# Substitutions in a nanobody designed against a DUF1905 domain-containing protein

The target was a DUF1905 domain-containing protein from an Alphaproteobacteria bacterium.

Target sequence: MDTLEYKFEAKVQQSSGRKATYFFVLVPEGESNHITHFSSHLMRGFKSLKVDVAAKKAEGKAGEKAGEKAGKEATWRSSIFPSDGKYLLLLNKEARKTAALDTDDKVQITLTILDL

Starting nanobody (VHH), numbered sequentially along the chain: QVQLVESGGGLVQAGGSLRLSCAVSGRTSSIRYVGWFRQAPGKEREFVATISWQVGASLYADSVKGRFTISRDTAKNMVFLQMNSLKIEDTALYYCAVFESSDTRGLTRPEYYNYWGQGTQVTVSS

A model of the two together, with the target as the first chain:
Amino acid sequence: MDTLEYKFEAKVQQSSGRKATYFFVLVPEGESNHITHFSSHLMRGFKSLKVDVAAKKAEGKAGEKAGEKAGKEATWRSSIFPSDGKYLLLLNKEARKTAALDTDDKVQITLTILDL
Amino acid sequence: QVQLVESGGGLVQAGGSLRLSCAVSGRTSSIRYVGWFRQAPGKEREFVATISWQVGASLYADSVKGRFTISRDTAKNMVFLQMNSLKIEDTALYYCAVFESSDTRGLTRPEYYNYWGQGTQVTVSS
Repeated sequence: MDTLEYKFEAKVQQSSGRKATYFFVLVPEGESNHITHFSSHLMRGFKSLKVDVAAKKAEGKAGEKAGEKAGKEATWRSSIFPSDGKYLLLLNKEARKTAALDTDDKVQITLTILDL
Repeated sequence: QVQLVESGGGLVQAGGSLRLSCAVSGRTSSIRYVGWFRQAPGKEREFVATISWQVGASLYADSVKGRFTISRDTAKNMVFLQMNSLKIEDTALYYCAVFESSDTRGLTRPEYYNYWGQGTQVTVSS
């Protein structure tokens, strides 16, 4: 039916500590609040949401140089989870390899919400 | 009061591209979404796409998904509709409109939009 889409830039973060190491981005506060409000009208509440993700490393001035291996756009199906007032999106190994993403990189994210 | 002025319509061959603009002015503090609707002769006004003013979240009708992209520039109070891979059935008068409600259940329904532009014609030829 209708397609709900969010586009934002986020920073790749890496978890540390006793849990397994994982990589993620946080959906910014404005977008997270919008997702929560929009979901409440659909009776989805506080649950995770299925998404299609497109991710591409954000280019800075240095990132525009041809000599740097720029990542391709990675696309995959995933979920976003509520975490401390924002949504969290995990970055799997395949996606990070395709998009050439590592900790502290800026990434352009397109989320398409599937559970409408 | 909110005023909307569309521009960018015209004649284009099938498979071509066109970019519509919507200039938004007046009391913009209550805007929640700005959307595009279209109306072909003899048909009802049809939802195309809408974008959240605050966060830029976009909603698309299935008929235009993957071909059309809505965007906004809040610094310039502009909303755009990039239309690619145009088809003859995309021929219509295109309107931009403002949605002010916090209840998004009416977001794809023209009767729930508060202010409207006069429209810009898009004609796709074979």

All structures and binding outcomes were computed, and none were measured experimentally.

## Round 1: Tyr112Lys

The Tyr112Lys variant was compared with the starting design, the initial baseline, and its predicted binding was about the same. Neither tyrosine nor lysine at this CDR3 position made steady contact with the target, which probably explains why exchanging an aromatic ring for a positive charge mattered little. Tyr112 was retained.

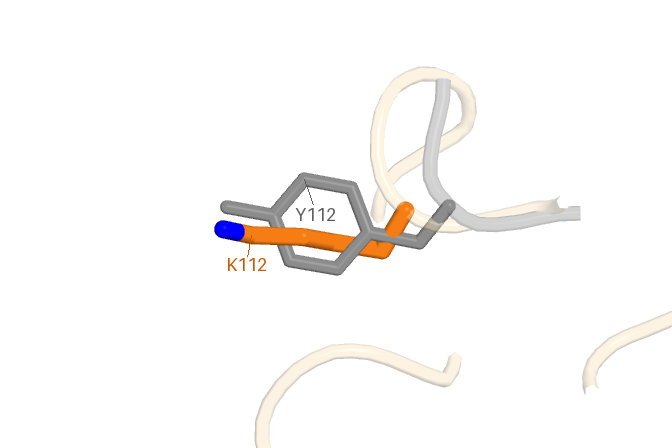
Tyr112Lys, with the old side chain in gray and the new one in orange; target residues, blue in the close-ups, are too distant to appear here. The close-ups each come from a single predicted structure, whose polar contacts are dashed; the text counts only contacts that most of the models share.

## Round 2: Ser58Met

For Ser58Met, the model indicated improved binding. The binder's Ser58, in CDR2, had formed a backbone-to-backbone hydrogen bond with Glu5 in a strand of the target. Methionine kept that bond and also packed against target Glu5, Tyr6 and Lys7. Its long, flexible side chain can lie along a strand and cover surface beyond the reach of serine, including the nonpolar stems of charged residues. This added packing was the likely source of the gain, and the variant became the baseline.

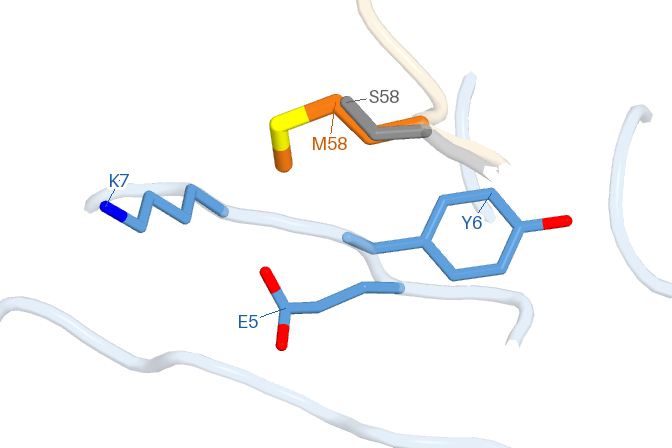
Ser58Met with target residues Glu5, Tyr6 and Lys7.

## Round 3: Asp103Asn

With Asp103Asn in the sequence, predicted affinity was lower. Neither side chain at this CDR3 position touched the target steadily, so the contacts did not explain the result. The substitution removed a negative charge with little change in size, and an indirect effect on loop shape or electrostatics was possible. Asp103 was kept.

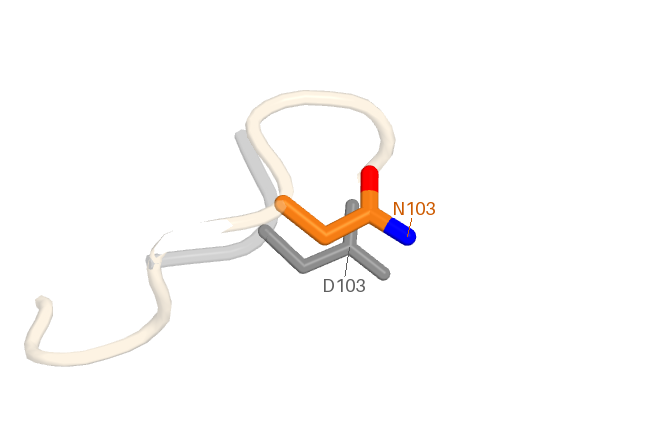
Asp103Asn, with no target residue near enough to be drawn.

## Round 4: Leu59Met

The Leu59Met variant was predicted to bind less well than the baseline. Leucine at this CDR2 position had packed against target Asp2, Thr3 and Leu4. Methionine kept Leu4 and reached the helix residue Phe38, but gave up Asp2 and Thr3.

Its neighbors in the binder were also affected. Ala57 lost its packing on target His34, Met58 lost its packing on target Tyr6, and Tyr60 lost its backbone hydrogen bond with target Thr3, although Lys65 gained a hydrogen bond to Thr3. These changes suggested that the longer side chain disturbed the fit along the target strand. Leu59 stayed.

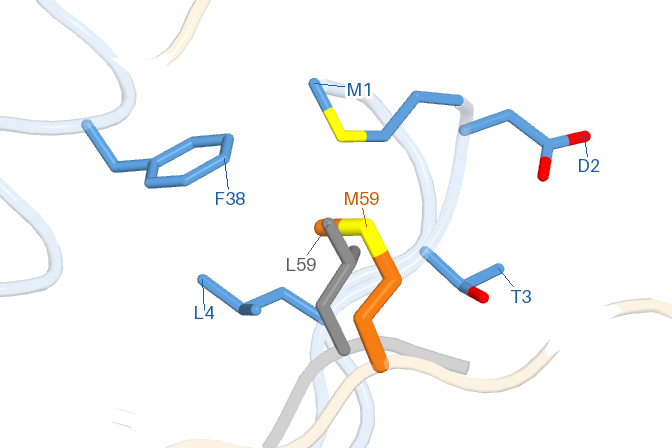
Leu59Met with target residues Met1, Asp2, Thr3, Leu4 and Phe38.

## Round 5: Tyr33Ile

The model indicated severely impaired binding for Tyr33Ile. The binder's Tyr33, in CDR1, had been hydrogen-bonded to His34 on the target helix, whereas the variant could not be placed on the target with confidence. Isoleucine is shorter, branched and unable to hydrogen-bond through its side chain, so the loss could have reflected shape, polarity or both. The baseline was unchanged.

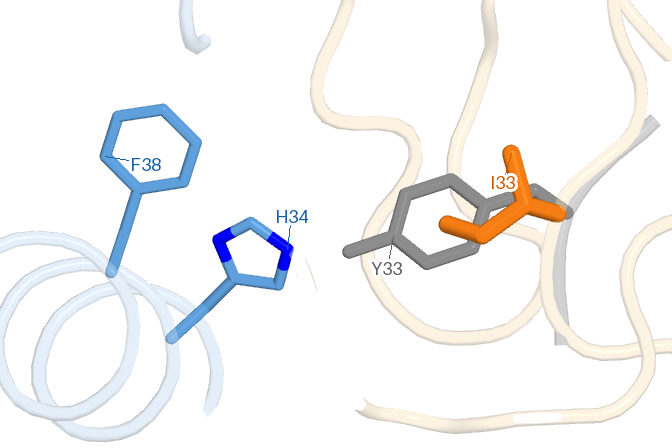
Tyr33Ile with target residues His34 and Phe38.

## Round 6: Tyr33Leu/Val55Thr

Once Tyr33Leu/Val55Thr was introduced, predicted affinity fell sharply, and no reliable binding arrangement emerged. Leucine removed the group that had hydrogen-bonded to target His34. In CDR2, threonine put a hydroxyl in place of a methyl group of Val55, which had packed against target Gly30, Glu31 and His34. Round 5 suggested that the change at position 33 could have been enough, so the effect of Val55Thr remained unknown. Neither substitution was kept.

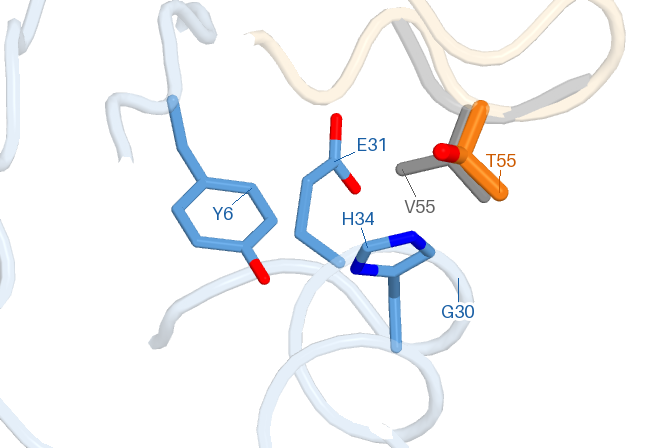
Val55Thr, with the variant laid onto the earlier design's pose, beside target residues Tyr6, Gly30, Glu31 and His34.

## Round 7: Gly56Glu

Against the baseline, the Gly56Glu variant was judged better in predicted binding. Glycine at this CDR2 position had made no steady target contact. Glutamate packed against target Lys7 and formed a backbone-to-backbone hydrogen bond with it, extending the pairing along the strand, while binder Leu59 lost its packing on target Thr3. A negative side chain is a reasonable neighbor for lysine, but no salt bridge was seen, so the gain was more readily attributed to the new contact along the strand. Glu56 entered the baseline.

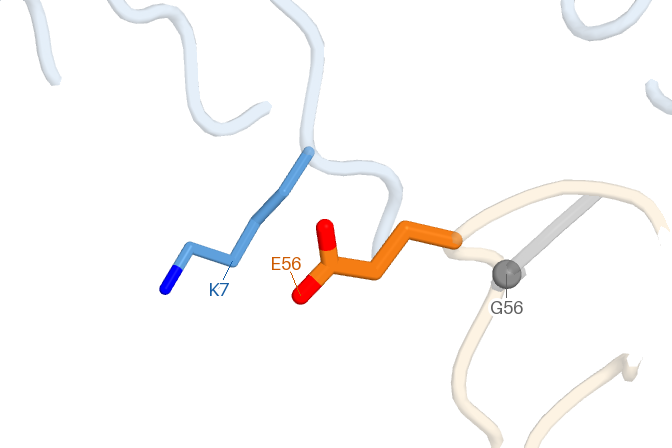
Gly56Glu with target residue Lys7.

## Round 8: Glu56Ser/Met58Ala

Modelling of Glu56Ser/Met58Ala pointed to impaired binding. Binder Ser56 kept the backbone bond and packing with target Lys7, and added hydrogen bonds to the Lys7 backbone and to target Glu31. Binder Ala58 kept the backbone bond with target Glu5 but lost the packing on Glu5, Tyr6 and Lys7.

The extra hydrogen bonds therefore did not rescue the variant. Loss of the methionine packing was a plausible cause given round 2, although the two substitutions were not separated. Glu56 and Met58 were retained.

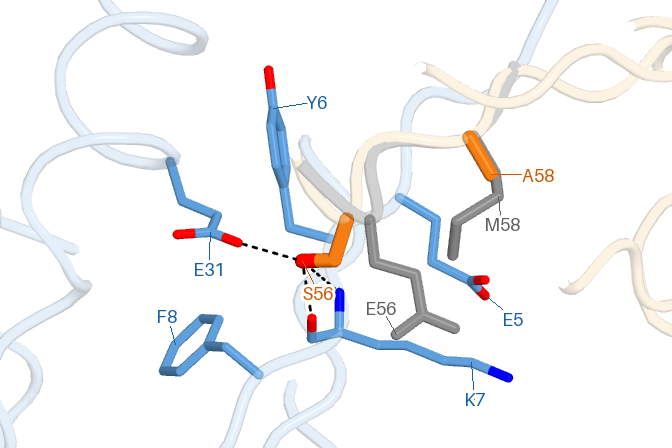
Glu56Ser/Met58Ala with target residues Glu5, Tyr6, Lys7, Phe8 and Glu31.

## Round 9: Leu59Phe/Asp103Pro

With Leu59Phe/Asp103Pro in place, affinity was predicted to be lower. Binder Leu59 had packed against target Asp2 and Leu4. Phenylalanine kept Leu4, lost Asp2 and contacted His34 and Phe38 on the target helix. Proline at binder position 103, like aspartate, made no steady contact, though it removed a charge and would restrict the CDR3 backbone. Either substitution could have contributed, and both were discarded.

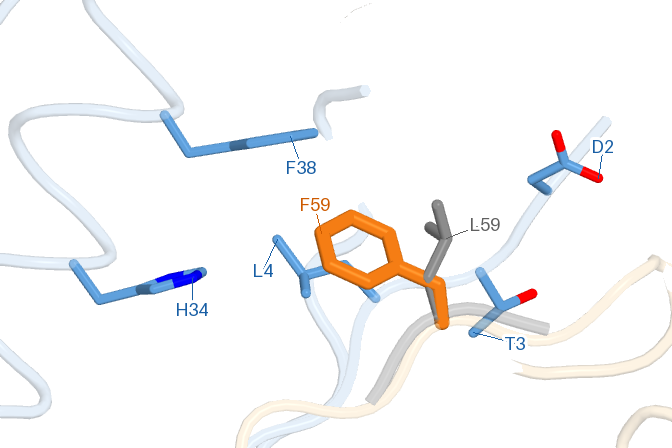
Leu59Phe with target residues Asp2, Thr3, Leu4, His34 and Phe38.

## Round 10: Leu59Phe

The Leu59Phe variant, assessed alone, also had worse predicted binding than the baseline. The ring again packed against target Leu4, His34 and Phe38 and left Asp2. This substitution was thus sufficient for a loss, and the effect of Asp103Pro remained unresolved. Methionine and phenylalanine had both reached toward the helix at the expense of the target's N-terminal end, suggesting that this site suited the compact, branched shape of leucine. Leu59 was kept.

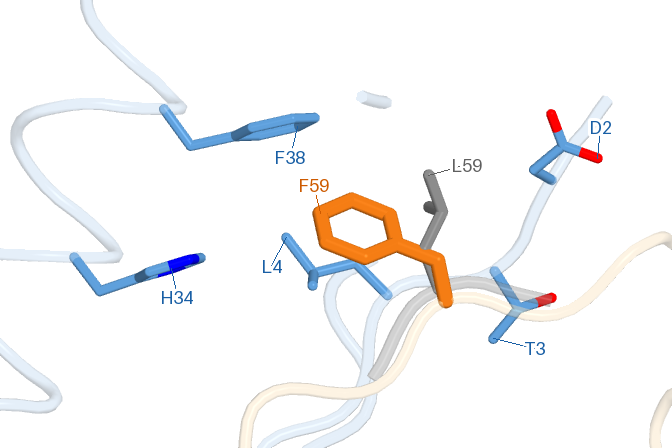
Leu59Phe as a single substitution, with target residues Asp2, Thr3, Leu4, His34 and Phe38.

## Round 11: Tyr33Asn/Thr108Lys

For Tyr33Asn/Thr108Lys, the model indicated essentially unaltered binding. Binder Asn33 made no steady contact, so the hydrogen bond from this position to target His34 was gone. In CDR3, Thr108 had only grazed target Asp2, whereas lysine packed against it and formed a salt bridge. Elsewhere in the binder, Asp62 gained a backbone hydrogen bond to target Asp2, Arg105 gained packing on target His41, and Leu59 lost its packing on Asp2.

The new contacts may have offset the loss of tyrosine, or polar asparagine may have been better tolerated than isoleucine or leucine. The paired result could not distinguish these explanations, and neither substitution was carried forward.

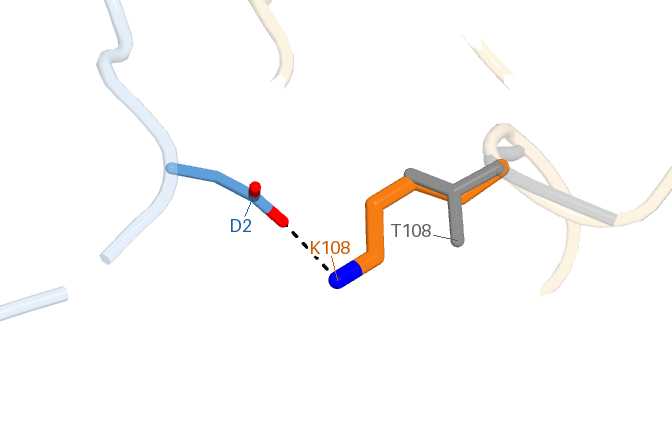
Thr108Lys with target residue Asp2.

## Round 12: Ser52Tyr/Phe99Arg

Once Ser52Tyr/Phe99Arg was in the sequence, predicted affinity was higher. In CDR2, Ser52 had made only marginal contact with target His34, and the larger tyrosine packed against it. Neither phenylalanine nor arginine at CDR3 position 99 contacted the target steadily. Binder Thr104 gained packing on His34 and Arg105 on target His41, while binder Val55 lost its contact with His34.

An aromatic ring is a good packing partner for histidine, making Tyr52 the more obvious explanation, but an indirect contribution from Arg99 could not be excluded. Both entered the baseline.

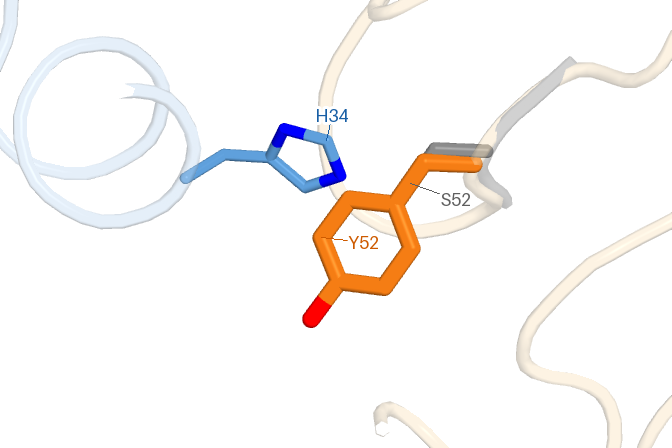
Ser52Tyr with target residue His34.

## Round 13: Tyr52Phe

The Tyr52Phe variant was judged about equivalent to the baseline in predicted binding. Phenylalanine packed against target His34 as tyrosine had, which suggested that the ring supplied the contact and the hydroxyl added little. The baseline kept Tyr52.

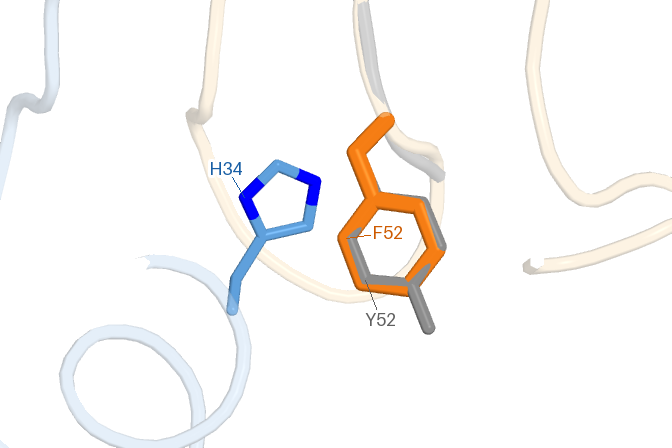
Tyr52Phe with target residue His34.

## Round 14: Ala57Tyr

Modelling of Ala57Tyr pointed to greatly impaired binding. In CDR2, Ala57 had packed against both Tyr6 on the target strand and His34 on the target helix. With tyrosine there, the model found no dependable pose. The space between strand and helix probably accommodated a methyl group but not a bulky ring, and Ala57 was retained.

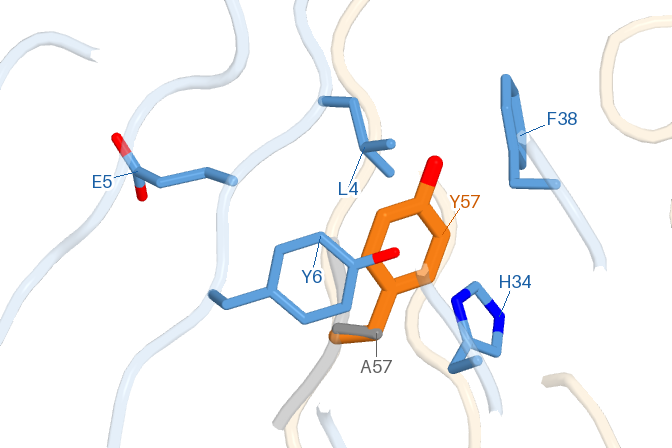
Ala57Tyr, with the variant laid onto the earlier design's pose, beside target residues Leu4, Glu5, Tyr6, His34 and Phe38.

## Round 15: Tyr33Phe

With Tyr33Phe introduced, predicted affinity was far lower, and the complex could not be modelled with confidence. The substitution removed only the hydroxyl with which binder Tyr33 had hydrogen-bonded to target His34, so the ring alone was insufficient here, unlike at position 52.

Every variant with a nonpolar residue at position 33 had fared very poorly, while the one with asparagine, accompanied by Lys108, had held level without the bond. This pattern suggested a preference for polarity, without establishing that the bond itself was indispensable. Tyr33 stayed.

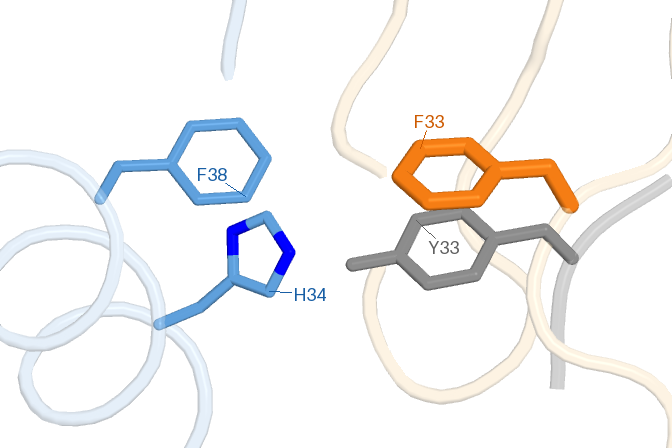
Tyr33Phe with target residues His34 and Phe38.

## Round 16: Glu56Gly

The Glu56Gly reversion was predicted to bind less well than the baseline. This time, glycine at binder position 56 held the backbone bond with target Lys7 and added a backbone hydrogen bond to target Glu31, but the packing on Lys7 disappeared. Backbone bonding alone therefore did not appear to account for the benefit in round 7. Glutamate probably helped through its packing, its charge or its lower backbone flexibility, and it was kept.

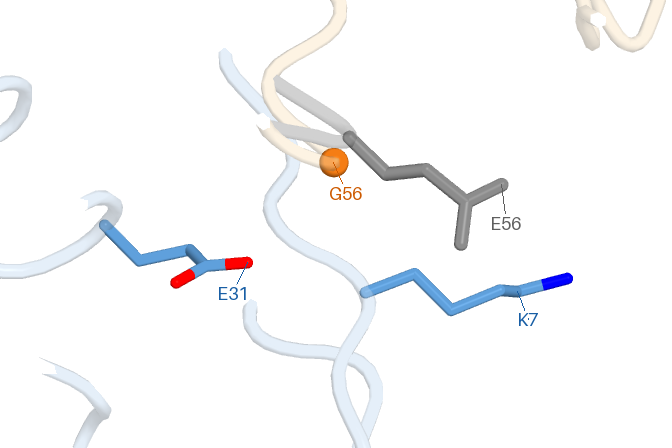
Glu56Gly with target residues Lys7 and Glu31.

## Final design: Ser52Tyr/Gly56Glu/Ser58Met/Phe99Arg

The best design was the baseline established in round 12. Its predicted binding was far better than that of the starting nanobody, and its interface was modelled with confidence.

Final sequence: QVQLVESGGGLVQAGGSLRLSCAVSGRTSSIRYVGWFRQAPGKEREFVATIYWQVEAMLYADSVKGRFTISRDTAKNMVFLQMNSLKIEDTALYYCAVRESSDTRGLTRPEYYNYWGQGTQVTVSS

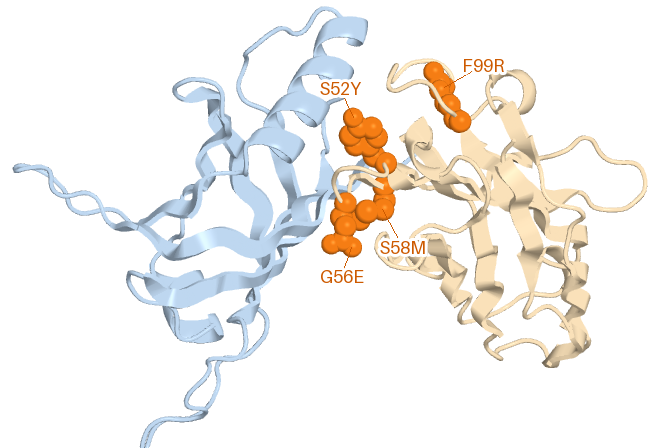
The final complex, with the target in pale blue, the binder in pale orange and the side chains that differ from the start as orange spheres.

## What the predictions favored against this target

The predictions favored a binder that paired with the target's N-terminal strand while covering the adjacent helix. The backbones of binder Glu56, Met58 and Tyr60 bonded to target Lys7, Glu5 and Thr3, respectively. Side chains mattered too: glutamate was preferred to glycine at position 56, and a long, nonpolar methionine to serine at 58. Between and beside them, the favored residues were a small alanine at 57 and a branched leucine at 59.

On the helix, target His34 received a hydrogen bond from binder Tyr33 and packing from position 52, where tyrosine and phenylalanine served about equally, although the gain from that ring was never separated from Phe99Arg. Binder Val55 covered target Gly30 and Glu31, and Thr104, Arg105 and Leu107 together covered target His34, Phe38 and His41. Binder Asp62 and Lys65 rested against target Met1 and Thr3. None of these supporting positions was tested alone.

The predictions argued against nonpolar replacements for Tyr33, a bulky ring at 57, methionine or phenylalanine at 59, and shortening the side chains at 56 and 58 together, even when that added hydrogen bonds. They also favored keeping Asp103, despite its lack of steady contact with the target.